# Nanobody design against a Rieske domain-containing protein

The target is a Rieske domain-containing protein from Deferribacterales.

Target sequence: MDFIKAAKTEDFENINWKTVKILAKNIGIFKRDDGSFYAMEISCKHQQANLLANGLPKSGSLIKCHRHGWEYDLSTGKCLTHPDGYSDLRFYDLKVENGVIFISASPLPKD

Starting nanobody: QVQLQESGGGLVQAGGSLRLSCAVSGISLSLFNMYWYRQAPGKQRELVAIIYRSGTLYYADSAKGRFTISRDNTKNTVYLQMDNLKPEDTAVYYCNAQRRAAQYWGQGTQVTVSS

Backbone model:
């Protein structure tokens, strides 16, 4: 099966983001203002720290890992401190069926 | 560079049909989950239908049984077939493409259903 259960839409009645542990990593699930969702890896590529341990950035999309200062743009997944193409956070495909949020078992292709 | 262009809107009598098209350029349609939204004057934009990359479909309650979303990856185009139209379907209809955190909007096409 290419999709796995990650959350329920009801989990987002009072929040617009949530972290789940799937496939041995932290995955962030985000609710947009229009009610649609997207999913991305939020484990820092250096040592797998939860990038959202202290919540979302107060403004913008830039976040710095608290352990060794690796910096990411959450809107694109790009690692800004190590722009080598191997350090970027990956996105996952997502679908909603009957109030259940599924994410793909494999990340979306790069580009 | 990703561009979405809707077409096929217009004026139609209640009970009639319209087929909306959303042509996508700049990137392959197969990479996107594709959405139709609509917005009536003075109302919030509302979701109408989704076709996911997997082929899974979703319809809002207001659209079920009357609207059909589909896509043709060879023409890089998404369609919304709207049958048995009602005056309350009057709105600007928007195509929306989503990949990763990003989303892209078309300019919209007006659908007006007269009673």
């Amino acid at each position: 099966m290419d999709f796995i259960k990650a959350a329920k839409t009801e989990d987002f009645e009072n929040i617009n983001w949530k972290t789940v542990k799937i496939l041995a990593k932290n995955i962030g699930i985000f609710k947009r203002d229009d009610g649609s969702f997207y999913a991305m890896e939020i484990s820092c590529k250096h040592q797998q720290a939860n990038l959202l341990a202290n919540g979302l950035p107060k403004s913008g999309s830039l976040i710095k890992c608290h352990r060794h200062g690796w910096e990411y743009d959450l809107s694109t997944g790009k690692c800004l401190t190590h722009p080598d193409g191997y350090s970027d956070l990956r996105f996952y495909d997502l679908k909603v069926e009957n109030g259940v949020i599924f994410i793909s078992a494999s990340p979306l292709p790069k580009d | 560079q990703v561009q979405l262009q809707e077409s096929g809107g217009g004026l139609v009598q209640a009970g009639g049909s319209l087929r909306l098209s959303c042509a996508v350029s700049g990137i392959s349609l197969s990479l996107f989950n594709m959405y139709w939204y609509r917005q009536a004057p003075g109302k919030q934009r509302e979701l109408v239908a989704i076709i996911y990359r997997s082929g899974t479909l979703y319809y809002a309650d207001s659209a079920k049984g009357r609207f059909t979303i589909s896509r043709d990856n060879t023409k890089n185009t998404v369609y919304l077939q709207m049958d048995n139209l009602k005056p309350e379907d009057t709105a600007v209809y928007y195509c929306n493409a989503q990949r990763r955190a990003a989303q892209y909007w078309g300019q919209g096409t007006q659908v007006t259903v007269s009673s």

All structures and outcomes described here are computed predictions, not laboratory measurements.

## The CDR2 loop

Problem: The starting binder, numbered sequentially along its chain, has no reliable pose on the target. What happens if we change its serine 54 to aspartate and tyrosine 58 to aspartate, both in CDR2?

Solution: The pair is predicted to be strongly beneficial, and this mutant becomes the reference, the design on which further substitutions are made. A pose emerges in which Asp54 forms a salt bridge with target Lys95, while Asp58 only grazes target Val96. The charge pair plausibly anchors the loop, though neither substitution is tested alone.

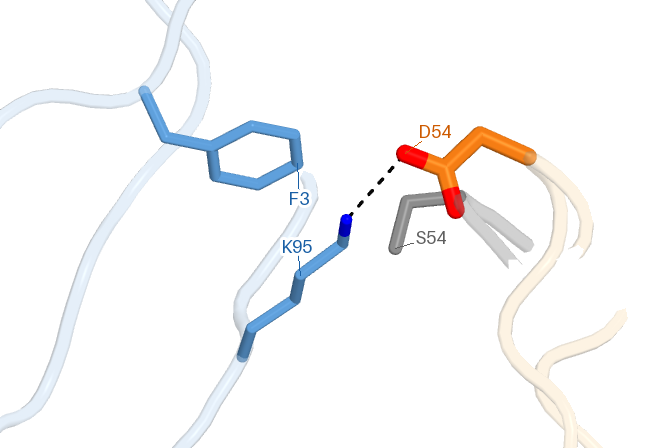
Serine 54 to aspartate, with the old side chain in gray, the new one in orange, and target Phe3 and Lys95 in blue. Here and below, any dashes link polar atoms that lie close in one sampled model; the text goes by what most predictions agree on, which may be fewer bonds.

Problem: Binder Arg53 forms a salt bridge with target Asp93 and rests against target Leu108, while binder Thr56 hydrogen bonds to target Lys95. What about arginine 53 to asparagine with threonine 56 to glutamate?

Solution: This mutant is predicted to be strongly deleterious, so the reference stays. No dependable pose remains. Asparagine cannot supply the positive charge that paired with target Asp93, a likely cost, but Glu56 may also contribute.

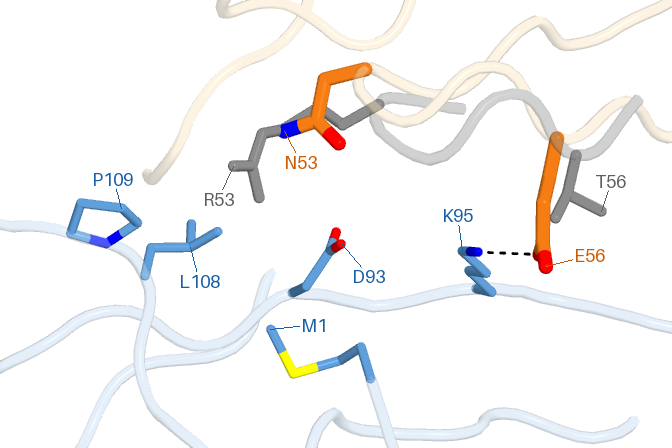
Arginine 53 to asparagine and threonine 56 to glutamate, with target Asp93, Lys95 and Leu108.

## Contacts around target Arg32 and Lys95

Problem: In CDR3, Gln98 lies against target Arg32 and hydrogen bonds to both it and target Ser36. How does glutamine 98 to glycine fare?

Solution: It is predicted to be deleterious and is dropped. Gly98 hardly reaches target Arg32. Some packing appears elsewhere, but binder Asn33 and Arg100 lose hydrogen bonds, and binder Ala101 leaves target Phe91. Glycine removes the bonding amide and probably loosens the loop.

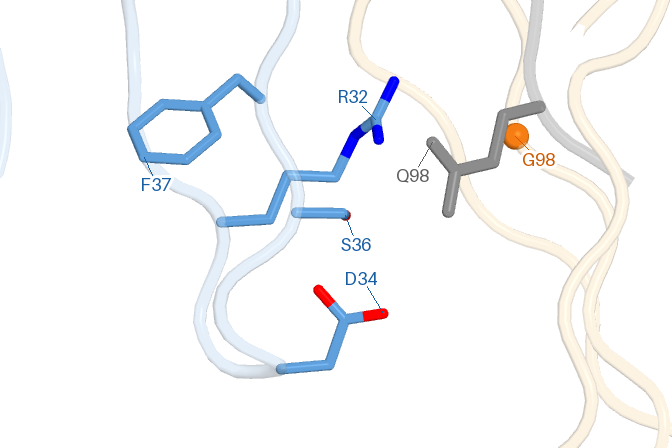
Glutamine 98 to glycine, with target Arg32 and Ser36.

Problem: Binder Tyr52 lies along target Lys95 and hydrogen bonds to the target backbone at Val96, while binder Asp54 pairs with that same lysine. What follows from tyrosine 52 to asparagine and aspartate 54 to arginine?

Solution: Together they are predicted to be severely deleterious, and neither is kept. The binder no longer has a clear placement. Target Lys95 loses an aromatic neighbor and is offered a like charge, either of which could explain this.

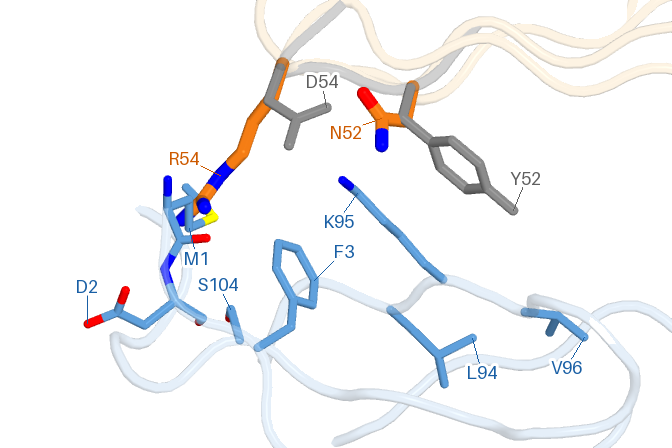
Tyrosine 52 to asparagine and aspartate 54 to arginine, laid onto the earlier pose beside target Phe3, Lys95 and Val96.

Problem: Tyr35 in CDR1 makes no lasting contact, whereas binder Gln98 bonds to target Arg32 and Ser36. What do you expect from tyrosine 35 to arginine with glutamine 98 to asparagine?

Solution: The combination is predicted to be beneficial and becomes the reference. Arg35 settles against target Ser36, and the shorter amide of Asn98 still bonds to target Arg32. Binder Tyr37 gains packing against target Asp34, and binder Gln103 gains a hydrogen bond to it. Binder Arg100 moves its hydrogen bond from the target backbone at Thr76 to that at Pro109. The gain may reflect a closer fit across this patch.

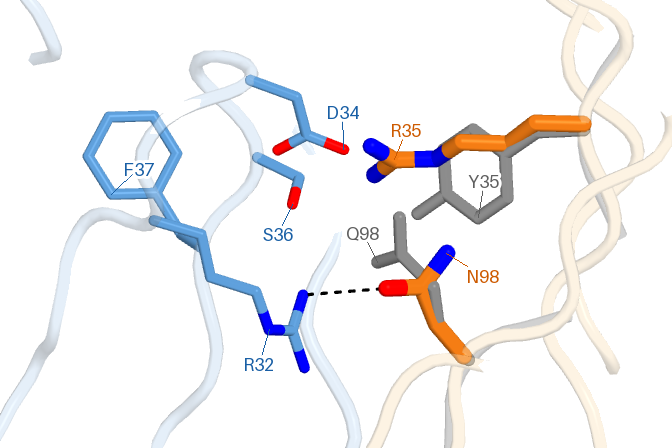
Glutamine 98 to asparagine and tyrosine 35 to arginine, with target Arg32, Asp34 and Ser36.

Problem: Binder Asp54 and Thr56 hold target Lys95 by a salt bridge and a hydrogen bond, respectively. What is the effect of aspartate 54 to tyrosine and threonine 56 to leucine?

Solution: The effect is predicted to be strongly deleterious, leaving the reference in place. The mutant has no trustworthy pose, probably because these more hydrophobic side chains are poor partners for the lysine's charged tip.

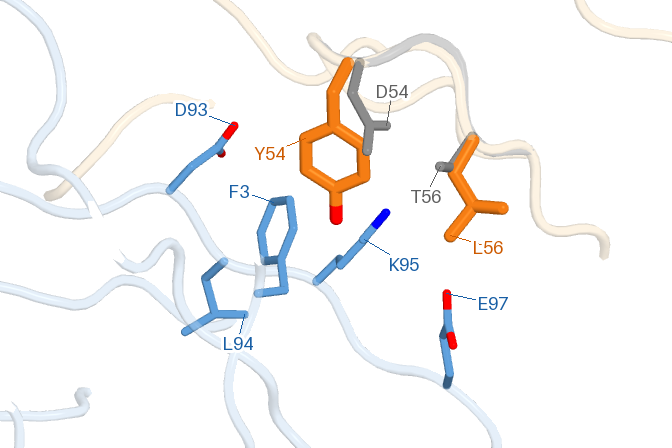
Aspartate 54 to tyrosine and threonine 56 to leucine, laid onto the earlier pose near target Phe3, Lys95 and Glu97.

Problem: Binder Tyr52 touches target Lys95 and Val96. In CDR3, Arg100 rests on target Phe91, pairs with target Asp111 and bonds to the target backbone at Pro109, while its own backbone bonds to target Arg32. What about tyrosine 52 to phenylalanine with arginine 100 to aspartate?

Solution: Predicted to be severely deleterious, this mutant is set aside. Its placement is uncertain. Phenylalanine lacks tyrosine's hydrogen-bonding hydroxyl, and Asp100 may repel target Asp111, but we cannot divide the cost between them.

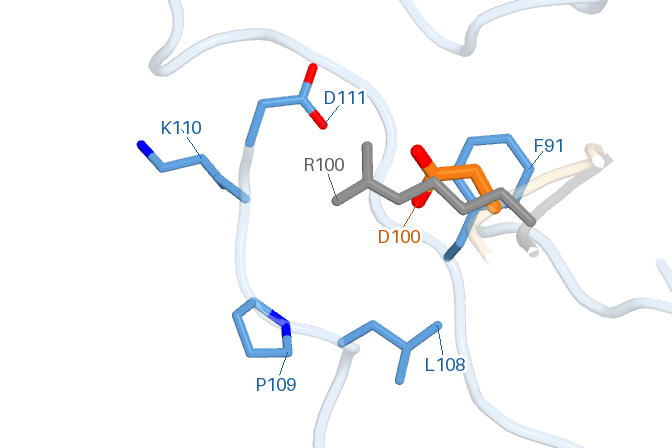
Arginine 100 to aspartate, with target Phe91, Pro109 and Asp111.

## CDR1 and its neighboring loops

Problem: Phe32 in the binder's CDR1 has no persistent contact with the target. What does phenylalanine 32 to leucine do?

Solution: This substitution is predicted to be beneficial and joins the reference. Leu32 makes no lasting contact either. Elsewhere, binder Thr56 gains packing against target Glu97, and binder Asn33 loses its hydrogen bond to target Asp93. These contacts do not clearly explain the gain, which may be an indirect effect on loop shape.

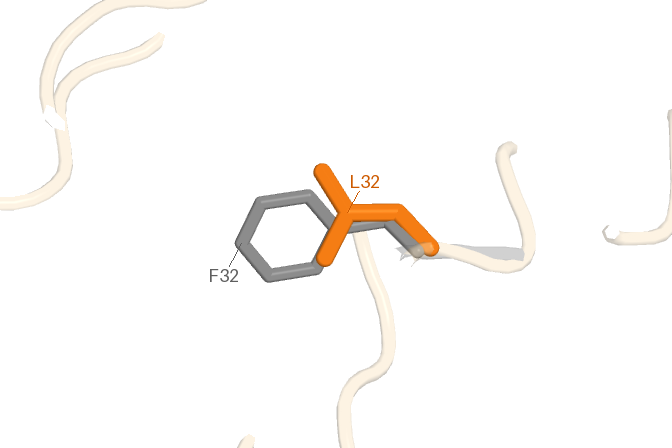
Phenylalanine 32 to leucine, with no target residue near enough to draw.

Problem: Ala101 in CDR3 nestles among target Tyr38, Ser75 and Phe91, its backbone bonded to target Arg32. Binder Tyr52 still meets target Lys95 and Val96. How do tyrosine 52 to phenylalanine and alanine 101 to glutamate fare?

Solution: They are predicted to be strongly deleterious and are discarded. No convincing pose is found. A long, charged side chain probably fits badly where a methyl group sat, although the missing hydroxyl at binder position 52 again complicates the reading.

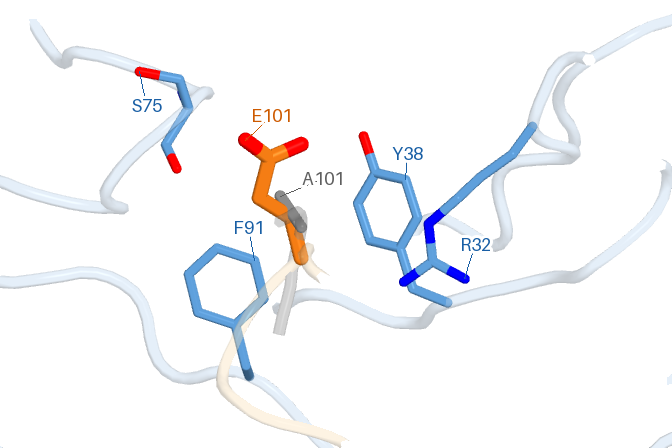
Alanine 101 to glutamate, with target Arg32, Tyr38, Ser75 and Phe91.

Problem: Binder Tyr52 contacts target Lys95 and Val96, and binder Arg100 contacts target Arg32, Phe91 and Pro109. What if they trade side chains, tyrosine 52 to arginine and arginine 100 to tyrosine?

Solution: The reference stands, as the exchange is predicted to be highly deleterious. The binder lacks a settled pose. Arg52 would bring positive charge toward target Lys95, while Tyr100 removes it near target Asp111, so both sites may be mismatched.

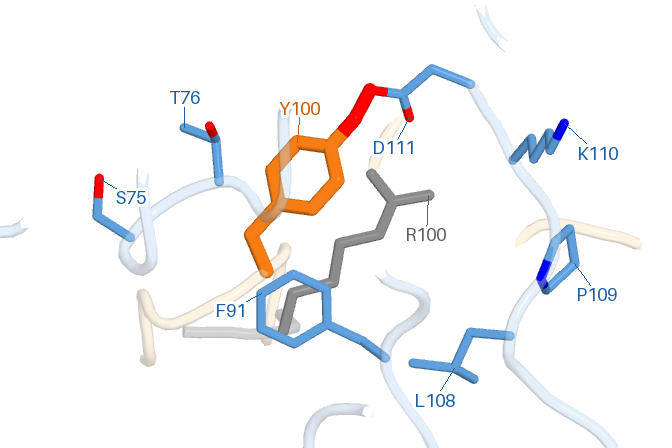
Arginine 100 to tyrosine, with target Phe91, Pro109 and Asp111.

Problem: Binder Arg35 leans on target Ser36. What happens with arginine 35 to serine alone?

Solution: Serine is predicted to be deleterious, so arginine stays. Ser35 has no stable target contact, and binder Asn98 loses its hydrogen bond to target Arg32. Arginine seems both to reach the target and to support that bond. Size alone is an unlikely explanation, since the original tyrosine also made no lasting contact.

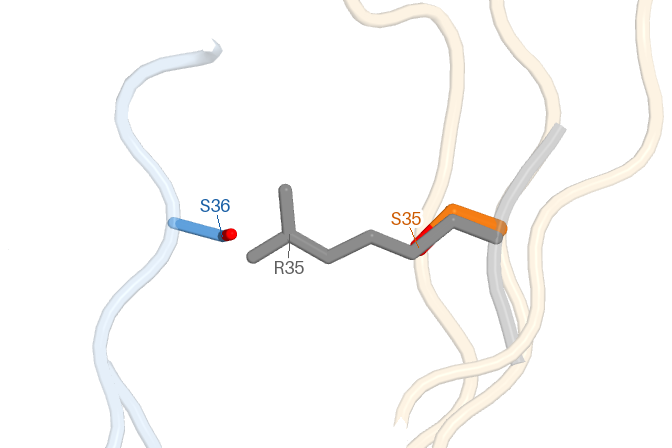
Arginine 35 to serine, with target Ser36.

## CDR3 and the target loop at Asp34

Problem: In CDR3, Arg99 only brushes target Pro109 and Asp111. Binder Gln103 lies against target Arg32 and hydrogen bonds to target Asp34 and Ser36. What comes of arginine 99 to asparagine and glutamine 103 to tyrosine?

Solution: The result is predicted to be strongly deleterious and is not carried forward. Asn99 holds no contact, and Tyr103 keeps the packing but loses the hydrogen bonds. Tyr37 in the binder's framework trades its earlier contacts with target Asp34 for a bond to that residue's backbone. Disruption of this polar network is a likely cause.

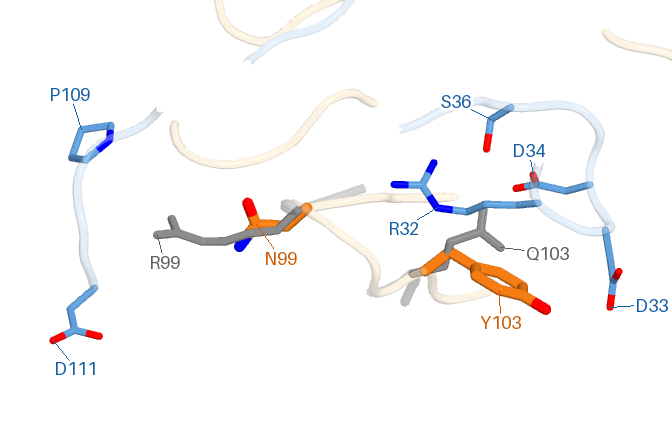
Glutamine 103 to tyrosine and arginine 99 to asparagine, with target Arg32, Asp34, Ser36, Pro109 and Asp111.

Problem: Binder Thr56 bonds to target Lys95 and packs against it and target Glu97, while binder Gln103 meets target Arg32, Asp34 and Ser36. What would you predict for threonine 56 to tyrosine with glutamine 103 to lysine?

Solution: This pair is predicted to be severely deleterious, and the reference is unchanged. Lys103 forms salt bridges with target Asp33 and Asp34, and Tyr56 touches target Glu97. However, the hydrogen bonds to target Lys95 and Ser36 disappear. New salt bridges apparently need not repay the contacts given up.

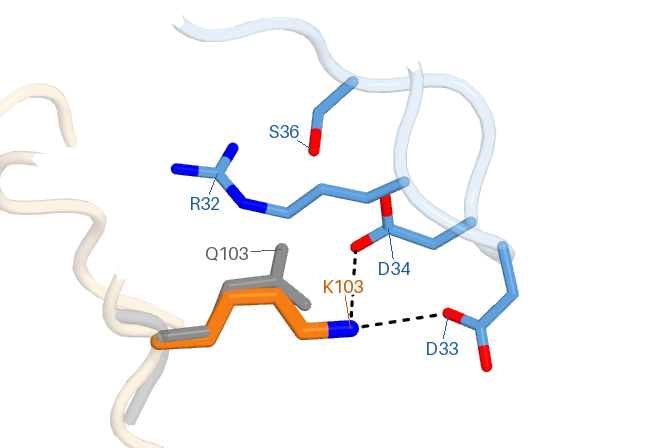
Glutamine 103 to lysine, with target Arg32, Asp33, Asp34 and Ser36.

## The target surface from Phe91 to Lys95

Problem: Binder Tyr52 sits at target Lys95 and Val96, and binder Arg100 at target Arg32, Phe91 and Pro109. How about tyrosine 52 to leucine with arginine 100 to tyrosine?

Solution: The mutant is predicted to be strongly deleterious and is dropped. The pose shifts, taking Leu52 to target Leu108 and Pro109, while Tyr100 meets target Thr76, Phe91 and Asp111. Binder Arg35 leaves target Ser36 to pair with target Asp93, and binder Tyr37 releases target Asp34. The new arrangement seems a poor replacement for the old anchors.

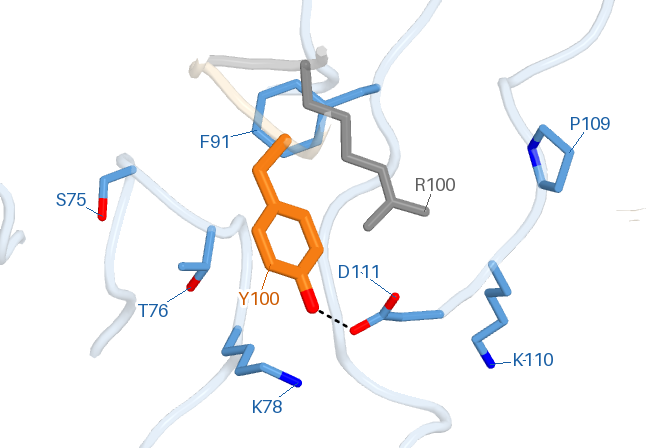
Arginine 100 to tyrosine, with target Thr76, Phe91 and Asp111.

Problem: Binder Asp54 pairs with target Lys95, and binder Arg100 spans target Arg32, Phe91 and Pro109. What follows from aspartate 54 to serine and arginine 100 to glycine?

Solution: Neither is retained, because the pair is predicted to be highly deleterious. Ser54 touches target Phe3 but forms no salt bridge, and Gly100 keeps only the backbone bond to target Arg32. Binder Thr56 and Gln103 lose hydrogen bonds, and binder Arg35 approaches the like charge of target Arg32. Extra packing by binder Arg53 apparently cannot offset these changes.

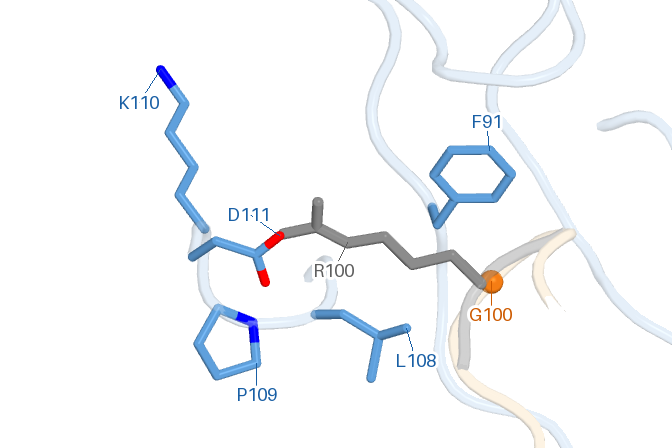
Arginine 100 to glycine, with target Phe91, Pro109 and Asp111.

Problem: Ala102 in CDR3 only skims target Arg32. What does alanine 102 to glutamate do?

Solution: It is predicted to be roughly neutral, and the reference keeps alanine. Despite its opposite charge, Glu102 also scarcely meets target Arg32. Binder Asn33 regains its bond to target Asp93, while binder Thr56 leaves target Glu97 and binder Ala101 loses its backbone bond. The position may simply be peripheral enough to tolerate the change.

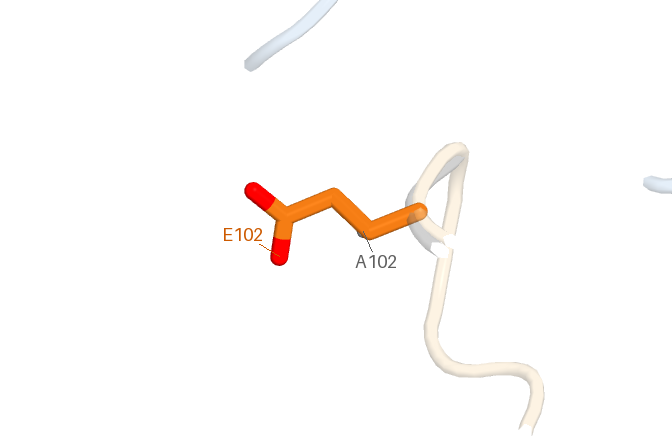
Alanine 102 to glutamate, with no target residue close enough to show.

Problem: Binder Arg35 touches target Ser36, and binder Ala101 fits against target Tyr38, Ser75 and Phe91 while bonding to target Arg32. What about arginine 35 to glycine with alanine 101 to methionine?

Solution: This combination is predicted to be strongly deleterious and is left behind. Gly35 loses contact. Met101 reaches target Tyr38, Ser61 and Ser75, but gives up target Phe91 and the backbone bond. Despite new packing elsewhere, binder Tyr37 loses its bond to target Asp34. Methionine may be too bulky, though losing binder Arg35 is already costly in the serine mutant.

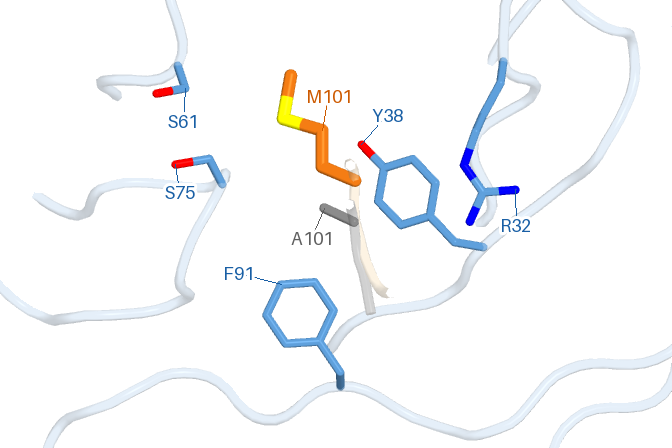
Alanine 101 to methionine, with target Arg32, Tyr38, Ser61, Ser75 and Phe91.

Problem: Asn33 in CDR1 lightly touches target Asp93 and Leu94, and binder Asp54 pairs with target Lys95. How do asparagine 33 to arginine and aspartate 54 to glutamate fare?

Solution: They are predicted to be severely deleterious, so the reference holds. Glu54 keeps the salt bridge but comes close to target Glu97. Arg33 bonds to the target backbone at Phe37, yet it and binder Arg35 both crowd target Arg32, and contacts with target Ser36 are lost. Repulsion between like charges is plausible at both sites.

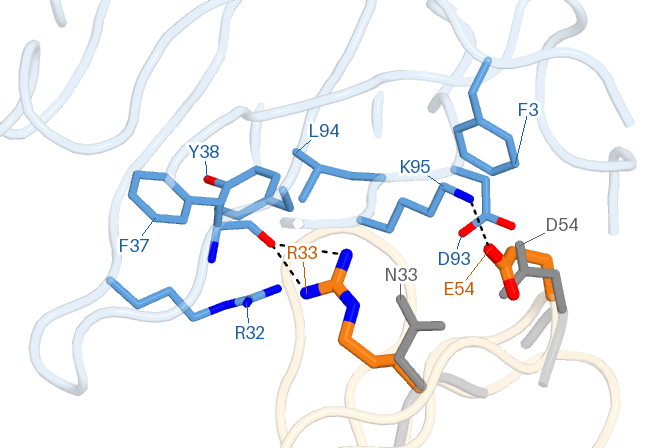
Aspartate 54 to glutamate and asparagine 33 to arginine, with target Arg32, Phe37, Asp93 and Lys95.

## The whole interface

The best design, predicted to be far better than the start, carries phenylalanine 32 to leucine, tyrosine 35 to arginine, serine 54 to aspartate, tyrosine 58 to aspartate and glutamine 98 to asparagine.

Final sequence: QVQLQESGGGLVQAGGSLRLSCAVSGISLSLLNMRWYRQAPGKQRELVAIIYRDGTLDYADSAKGRFTISRDNTKNTVYLQMDNLKPEDTAVYYCNANRRAAQYWGQGTQVTVSS

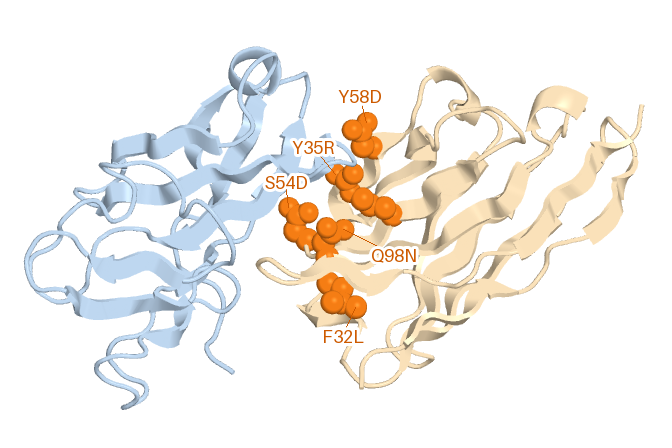
The final complex, with the target in pale blue, the binder in pale orange and the side chains that differ from the start as orange spheres.

What, then, does this target want? Along its strand around Lys95, the predictions favor a CDR2 that surrounds the lysine with a short acid at 54, a small hydrogen-bonding residue at 56 and tyrosine at 52, while Arg53 pairs with target Asp93.

Around target Arg32, Asp34 and Ser36, they favor amides at binder positions 98 and 103, supported by binder Arg35 and Tyr37. Beside target Phe91, they favor arginine at binder position 100 and a small side chain at 101. Away from direct contact, leucine is preferred to phenylalanine at binder position 32.

Many of these preferences rest on paired substitutions, so they are firmer for patches than for single residues. The predictions argue against stripping the side chains at binder positions 35, 98 and 100, adding bulk at 56 or 101, and placing like charges beside target Arg32, Lys95 or Glu97.